Side chain replacements in a minibinder against a Bacillaceae thioredoxin family protein

The target, a thioredoxin family protein from Bacillaceae: MKQQLSYLILTSFLLTSGCWATEAVTNYPFENEEEQIITVLFSNNHTIQNESSFYDALLEFQQLYPDYDLPLTIVYEDERDIIQYFEITEFPTLLVIDGQTVELRIEGHHGKEDILNKLNSIVPQQM

The starting minibinder, 90 residues long: SEVERRIEKIKKKLEEAKKLEGEEKLELIKEIIDELLELIKDVGMEKKFSHDMKHLKKERKKLNEHNADDAIEYIDKAVRMLMVELKRQQ

Predicted complex (target, then binder):
Amino acid sequence: MKQQLSYLILTSFLLTSGCWATEAVTNYPFENEEEQIITVLFSNNHTIQNESSFYDALLEFQQLYPDYDLPLTIVYEDERDIIQYFEITEFPTLLVIDGQTVELRIEGHHGKEDILNKLNSIVPQQM
Amino acid sequence: SEVERRIEKIKKKLEEAKKLEGEEKLELIKEIIDELLELIKDVGMEKKFSHDMKHLKKERKKLNEHNADDAIEYIDKAVRMLMVELKRQQ
């Protein structure tokens, strides 16, 4: 009885090890390349008036860093799988994703300058 | 450029629409939507903007005095999205 319980514990530990680190492969919703940085804006119609600061910050960021490519993708509120994957609880929310890693998360209403300052933090050497 | 002039024309018409009331406002909003849809098509962005184009067409069909400001807000968003994408491609 003790030996069978020991085998069950050891087997269960081996079966569960490492799986939580790889779950993103089956649920990661975008097809960006591993070395590509993308920008995702989560949008709904109820808070659309709060989105303009994000677009204005992105436009100014592009003017400041014209060689730094940040493709923009909009995710609408009916994309429940994507919203759940990133645990989005506020709209708008801006993510900057490098490969499959969220490097920047800006949740809720922000002013343009605040958003731009946060975007500038992802630029490694071009400040 | 011609694209930049079309965007500025749309932005100016949006500011005019905010100041209008009644049927003149609704007619100008419909004109703005038509111009924006044509611009998105002319710059080859129908696929990327398909969701926004569907929403713009829906707003155009149901447009009335009670939802005119909502339509203006959605146009403003679509213009800003287009500006971001066009700037990135330069």
């Amino acid at each position: 009885m003790k030996q069978q319980l020991s085998y069950l514990i050891l087997t269960s530990f081996l079966l569960t090890s490492g799986c939580w680190a790889t779950e993103a492969v089956t649920n990661y919703p975008f097809e960006n390349e591993e070395e590509q940085i993308i920008t995702v804006l989560f949008s709904n119609n109820h808070t659309i008036q709060n989105e303009s600061s994000f677009y204005d910050a992105l436009l100014e960021f592009q003017q400041l860093y014209p060689d730094y490519d940040l493709p923009l993708t909009i995710v609408y509120e009916d994309e429940r799988d994507i919203i759940q994957y990133f645990e989005i609880t506020e709209f708008p929310t801006l993510l900057v994703i490098d490969g499959q890693t969220v490097e920047l998360r800006i949740e809720g209403h922000h002013g343009k300058e605040d958003i731009l300052n946060k975007l500038n933090s992802i630029v490694p050497q071009q400040m | 450029s011609e694209v930049e002039r079309r965007i500025e024309k749309i932005k100016k018409k949006l500011e005019e629409a905010k100041k209008l009331e009644g049927e003149e406002k609704l007619e100008l909003i419909k004109e703005i939507i038509d111009e924006l849809l044509e611009l998105i098509k002319d710059v080859g962005m129908e696929k990327k903007f398909s969701h926004d184009m569907k929403h713009l067409k829906k707003e155009r069909k149901k447009l009335n005095e009670h939802n005119a400001d909502d339509a203006i807000e959605y146009i403003d968003k679509a213009v800003r999205m287009l500006m971001v994408e066009l700037k990135r491609q330069q």

The site combines a helical stretch of the target, from Ile48 to Gln62, with nearby strands and loops. Target Tyr55, Leu59, Leu72 and Ile74 offer hydrophobic surface, while Glu51, Asp56 and Asp69 supply negative charge. The binder meets these mainly with helix 4, and its helix 3 reaches target Leu72 and Tyr76.

All structures and effects on binding here are computed, not measured. Each candidate is made from the baseline, meaning the best design so far, and compared with it.

So, K77V versus the starting baseline: the candidate is predicted to bind far more weakly. Binder Lys77, on helix 4, hydrogen bonds to target Ser43, lies against Ile48 and Tyr55, and forms a salt bridge with Glu51. With valine, no reliable binding arrangement emerges. A short, uncharged side chain presumably cannot match lysine's reach or its charged tip.

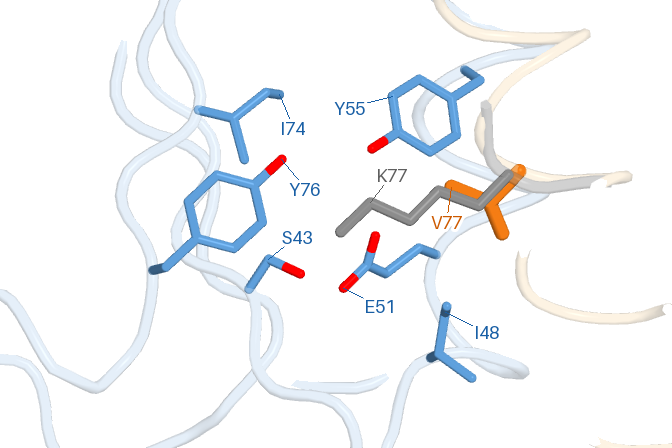
K77V laid onto the baseline pose, with the old side chain gray, the new one orange, and target Ser43, Ile48, Glu51, Tyr55, Ile74 and Tyr76 blue. Here and below, any dashes link polar atoms that lie close in one sampled model; some don't hold up in repeat predictions, and the text doesn't count them.

Per the model, D52N with E73A probably impairs recognition of the target severely. Binder Asp52, on helix 3, hydrogen bonds to target Tyr76, while Glu73, on helix 4, only grazes target Ile48 and Gln49. The candidate cannot be placed with confidence. A weakened bond to Tyr76 is plausible, but the effects of the two replacements cannot be separated.

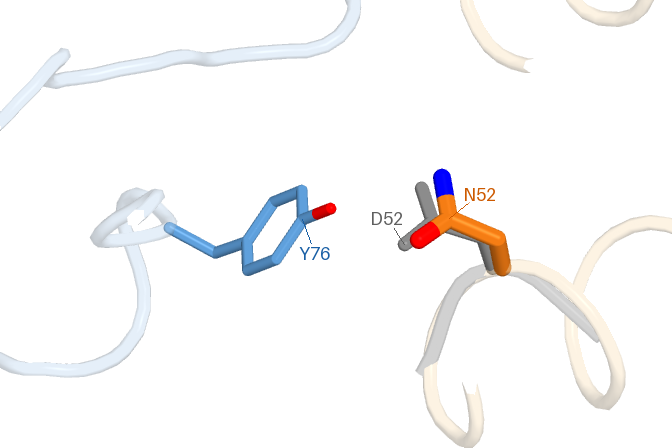
D52N laid onto the baseline pose, with target Tyr76.

Once R80E is made, the binder is expected to grip the target far more loosely than the baseline does. Binder Arg80, on helix 4, rests against target Ser52 and Tyr55 and pairs with Asp56. Glutamate leaves the complex uncertain, likely because it gives up that salt bridge and brings like charges together.

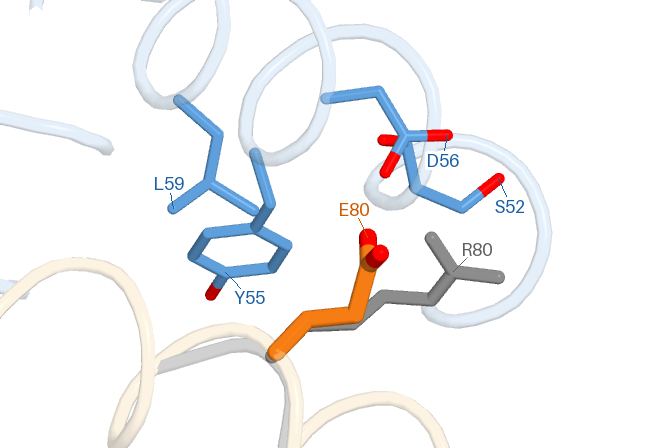
R80E laid onto the baseline pose, with target Ser52, Tyr55, Asp56 and Leu59.

Summary for K87S: a predicted setback. Binder Lys87, near the end of helix 4, leans on target Gln62. Serine hydrogen bonds to that glutamine instead, but the backbone hydrogen bond from binder Val84 to Gln62 disappears. The new bond seems not to repay what is lost.

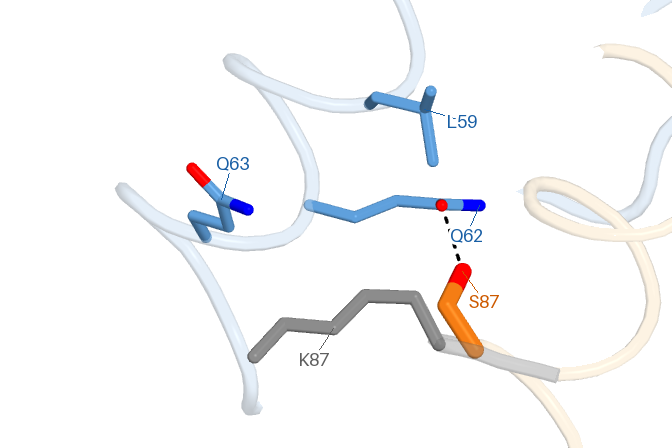
K87S with target Leu59, Gln62 and Gln63.

R80A versus the baseline: modelled binding is far weaker. Alanine can neither pair with target Asp56 nor stretch along Ser52 and Tyr55 as binder Arg80 does, and no dependable pose results. Since alanine brings no negative charge, the loss with glutamate was probably about more than repulsion.

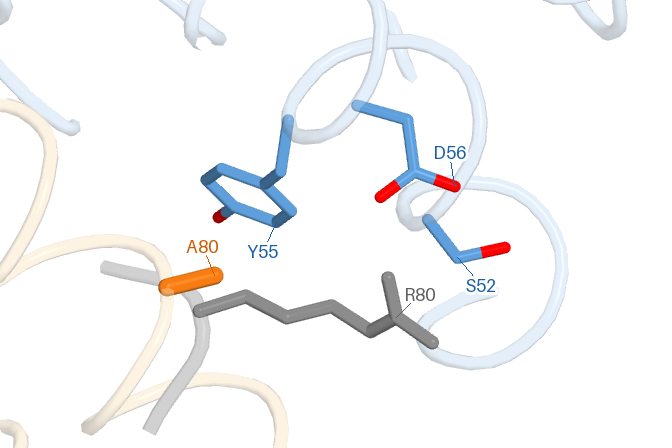
R80A with target Ser52, Tyr55 and Asp56.

According to the model, D52F probably does great harm to recognition. Phenylalanine cannot accept the hydrogen bond that binder Asp52 takes from target Tyr76, and the candidate finds no convincing fit. An aromatic ring beside a tyrosine can look attractive, but this spot appears to prefer a small polar partner.

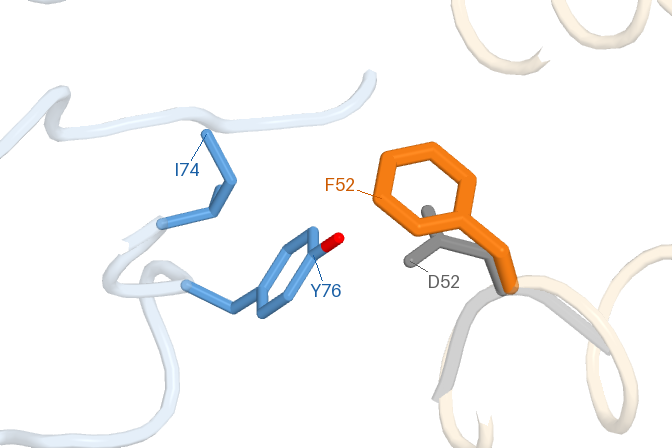
D52F laid onto the baseline pose, with target Ile74 and Tyr76.

With Y74P and K77Q made together, the predicted grip is far looser. Binder Tyr74 normally sits against target Asn45 and Ile48, and Lys77 pairs with target Glu51, but the candidate's placement is unresolved. Proline tends to disrupt a helix and glutamine cannot form a salt bridge, so either or both could be responsible.

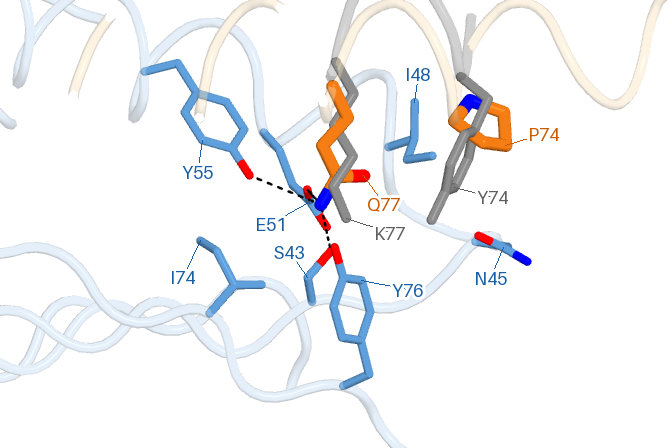
Y74P and K77Q with target Ser43, Asn45, Ile48, Glu51, Tyr55, Ile74 and Tyr76.

For V84A, the computed verdict is a large setback. Binder Val84, on helix 4, nestles among target Tyr55, Leu59 and Leu72, with its backbone bonded to Gln62. Alanine gives no trustworthy complex. It has the same backbone groups, so the likely cause is an underfilled hydrophobic patch.

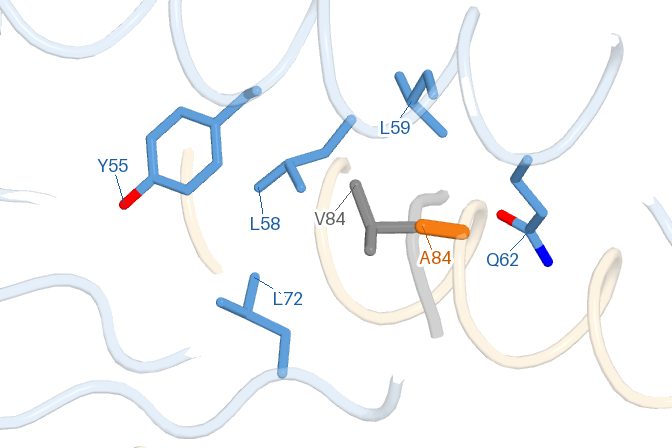
V84A with target Tyr55, Leu58, Leu59, Gln62 and Leu72.

Set against the baseline, R88I is predicted to bind far more weakly. Binder Arg88, on helix 4, forms a salt bridge with target Asp69 and lies against Pro71. Isoleucine merely brushes target Leu59, the binder shifts, and its Gln89 meets target Gln63. A hydrophobic side chain seems a poor match for this acidic loop.

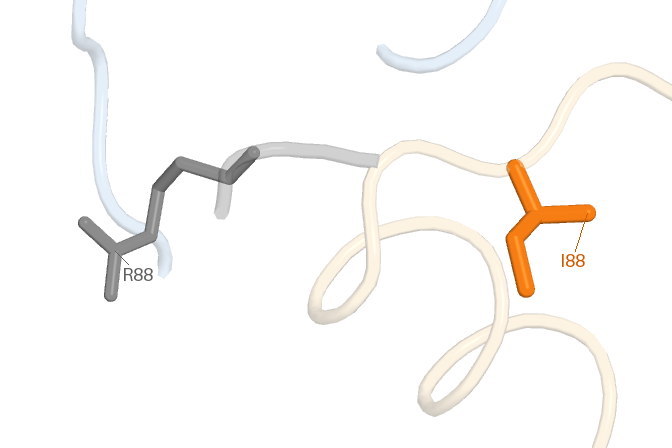
R88I with the old binder laid onto the new pose and no target residue near enough to draw.

Per the model, E73D probably enhances recognition of the target. Where binder Glu73 only skims target Ile48 and Gln49, aspartate settles against Gln49. The charge is unchanged, so the shorter side chain may simply fit this edge better. E73D is carried forward into the baseline.

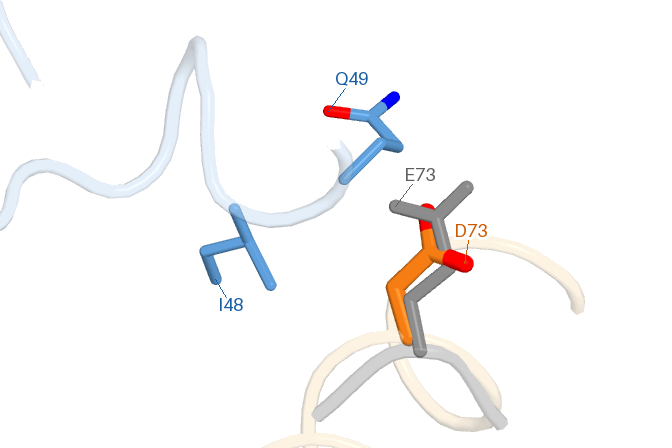
E73D with target Ile48 and Gln49.

Once Y74S is made, the binder is expected to hold the target far more loosely than the new baseline does. Binder Tyr74 covers target Ile48, whereas serine keeps no lasting contact with the target. The large ring probably provides hydrophobic packing that a small polar side chain cannot.

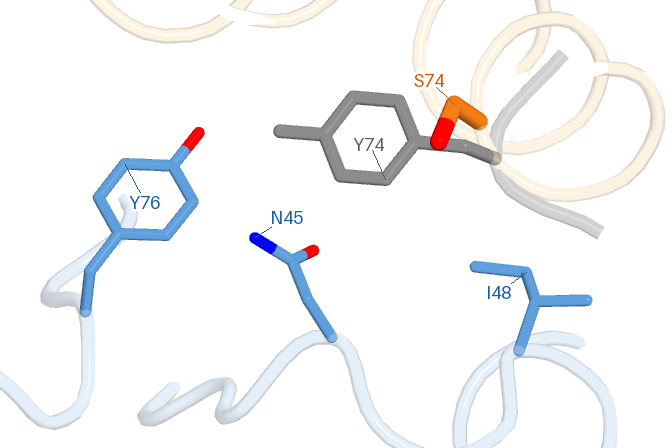
Y74S with target Asn45, Ile48 and Tyr76.

Summary for K87N: a predicted improvement. In this baseline, binder Lys87 rests on target Gln62 and Gln63. Asparagine touches target Leu59 and Gln62 only lightly, while binder Arg88 gains packing against its salt bridge partner, Asp69. The benefit may therefore come indirectly, through a better seated neighbour. K87N joins E73D in the baseline.

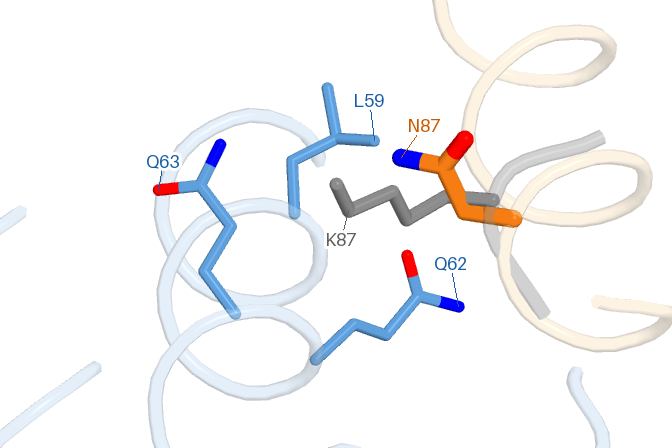
K87N with target Leu59, Gln62 and Gln63.

So, M81H plus N87F versus the baseline: computed binding is far weaker. Binder Met81, on helix 4, lies on target Tyr55 and Ile74. Histidine instead hydrogen bonds to the backbone of target Leu72 and contacts Leu72, Thr73 and Ile74, while binder Phe87 presses on target Leu59, Gln62 and Gln63.

The whole binder also moves. Its His51 bonds to target Glu79 and its Lys54 pairs with target Asp78, but binder Lys48, Asp52 and Tyr74 lose their holds on target Leu72, Tyr76 and Ile48, respectively. The new contacts apparently do not make up for the old arrangement, though neither replacement can be blamed alone.

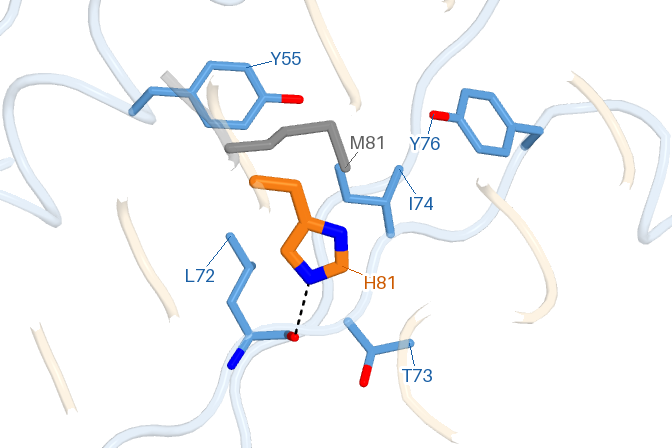
M81H with target Tyr55, Leu72, Thr73, Ile74 and Tyr76.

The model suggests that R80F sharply impairs recognition. Phenylalanine could in principle pack against target Tyr55 as binder Arg80 does, yet no credible pose appears. With glutamate and alanine also faring badly, the position seems to need a long side chain that delivers positive charge to target Asp56.

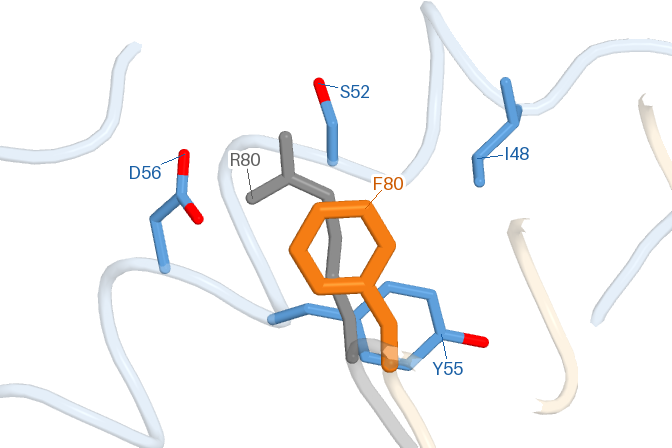
R80F with target Ile48, Ser52, Tyr55 and Asp56.

After R88L, the modelled grip is far looser than the baseline's. Leucine gives up binder Arg88's contacts with target Asp69 and Pro71 and scarcely reaches Leu59. Binder Val84, Asn87 and Gln89 pick up packing with target Leu58, Gln62 and Gln63, respectively, but this evidently falls short. As with isoleucine, losing a polar side chain looks costly.

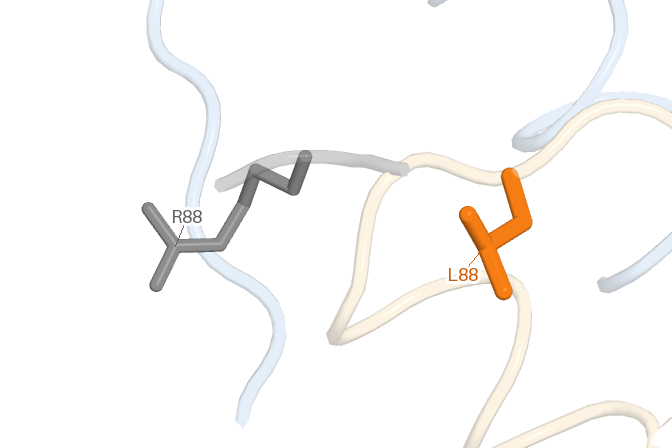
R88L with the old binder laid onto the new pose and no target residue near enough to draw.

For I7V with H55Y, the computed verdict is an improvement. Binder position 7, on helix 1, has no steady target contact before or after. Binder position 55, on helix 3, just grazes target Asn45 as either histidine or tyrosine. Elsewhere, binder Lys77 gains a hydrogen bond to the target's own Tyr55. That may help, but the contacts of the replaced residues do not explain the gain, and neither can take sole credit. Both enter the baseline.

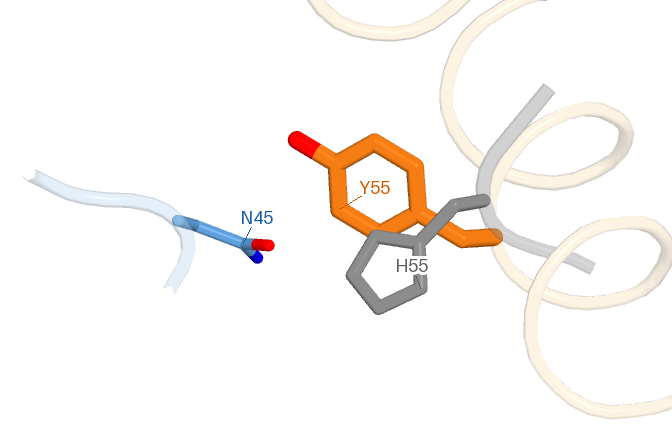
H55Y with target Asn45.

R88N versus that baseline: the two are predicted to bind about equally. Asparagine trades binder Arg88's contacts with target Asp69 and Pro71 for a hydrogen bond to Gln62. Target Tyr55 also loses its bond to binder Lys77 and its packing with binder Val84. The salt bridge thus appears replaceable when another polar contact is available, which isoleucine and leucine cannot offer. The baseline keeps Arg88.

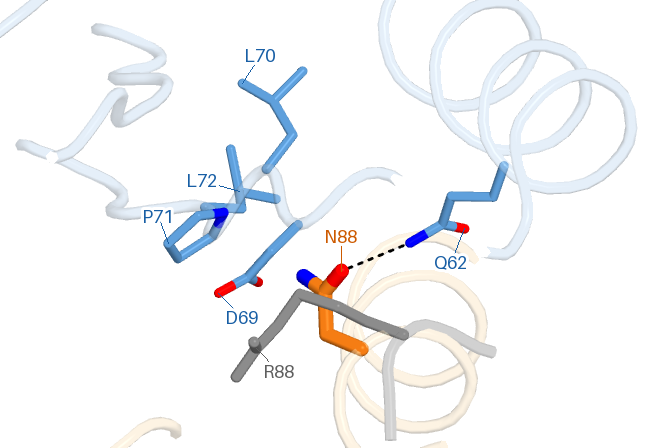
R88N with target Gln62, Asp69, Leu70, Pro71 and Leu72.

Per the model, D73V with N87H probably leaves recognition about where it is. Binder Asp73 by now only brushes target Ile48, and valine sits against both Ile48 and Gln49. Binder His87 meets target Leu59 more fully than asparagine does. Binder Tyr74 regains contact with target Asn45, but Lys77 loses its hydrogen bond to target Tyr55. Gains and losses may cancel, and neither replacement is kept.

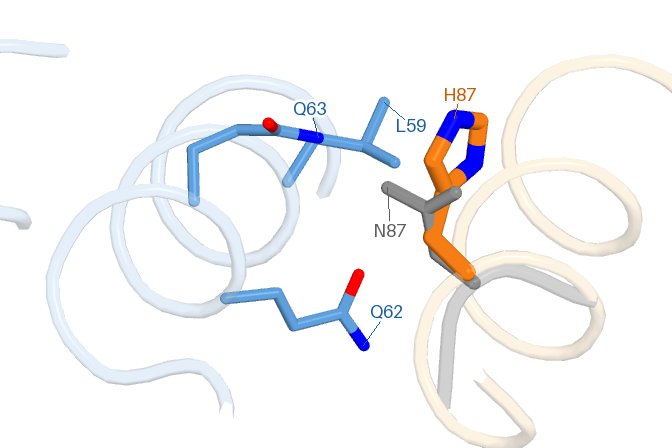
N87H with target Leu59, Gln62 and Gln63.

The best design overall carries I7V, H55Y, E73D and K87N. It has a confidently modelled interface and is predicted to bind far better than the start.

Its sequence: SEVERRVEKIKKKLEEAKKLEGEEKLELIKEIIDELLELIKDVGMEKKFSHDMKYLKKERKKLNEHNADDAIDYIDKAVRMLMVELNRQQ

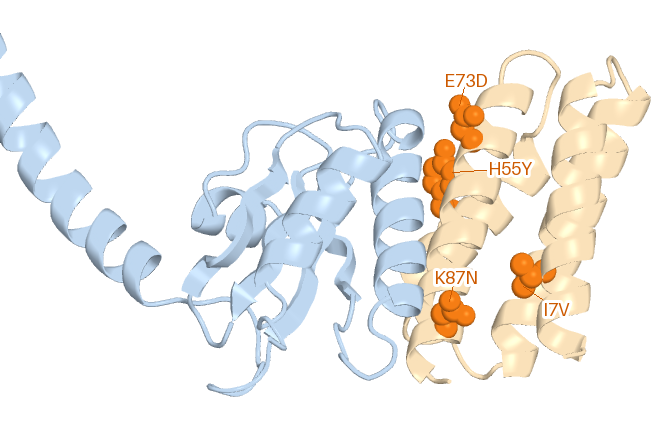
The whole final complex, with the target pale blue, the binder pale orange, and the side chains changed by I7V, H55Y, E73D and K87N as orange spheres.

The predictions favor a binder whose helix 4 combines hydrophobic packing with long, positively charged side chains. Binder Lys77 and Arg80 pair with target Glu51 and Asp56, and Tyr74 covers target Ile48. Binder Val84 fills the patch formed by target Tyr55, Leu59 and Leu72, with Met81 and Met83 packing nearby, although neither methionine is tested alone. Position 88 does best with a polar side chain, either arginine reaching target Asp69 or asparagine reaching Gln62. On binder helix 3, Asp52 supplies an acceptor for target Tyr76, while His51 lies against that ring and Lys48 bonds to the backbone of target Leu72.

The room for predicted gains lies at the binder's lightly contacting edges, with aspartate at 73, asparagine at 87, and tyrosine at 55 when accompanied by valine at 7. The predictions argue against removing the positive charge at 77 or 80, shrinking 74 or 84, and placing phenylalanine at 52, serine at 87 or an aliphatic side chain at 88. They also counsel against new contacts that come at the price of shifting the binder from its pose.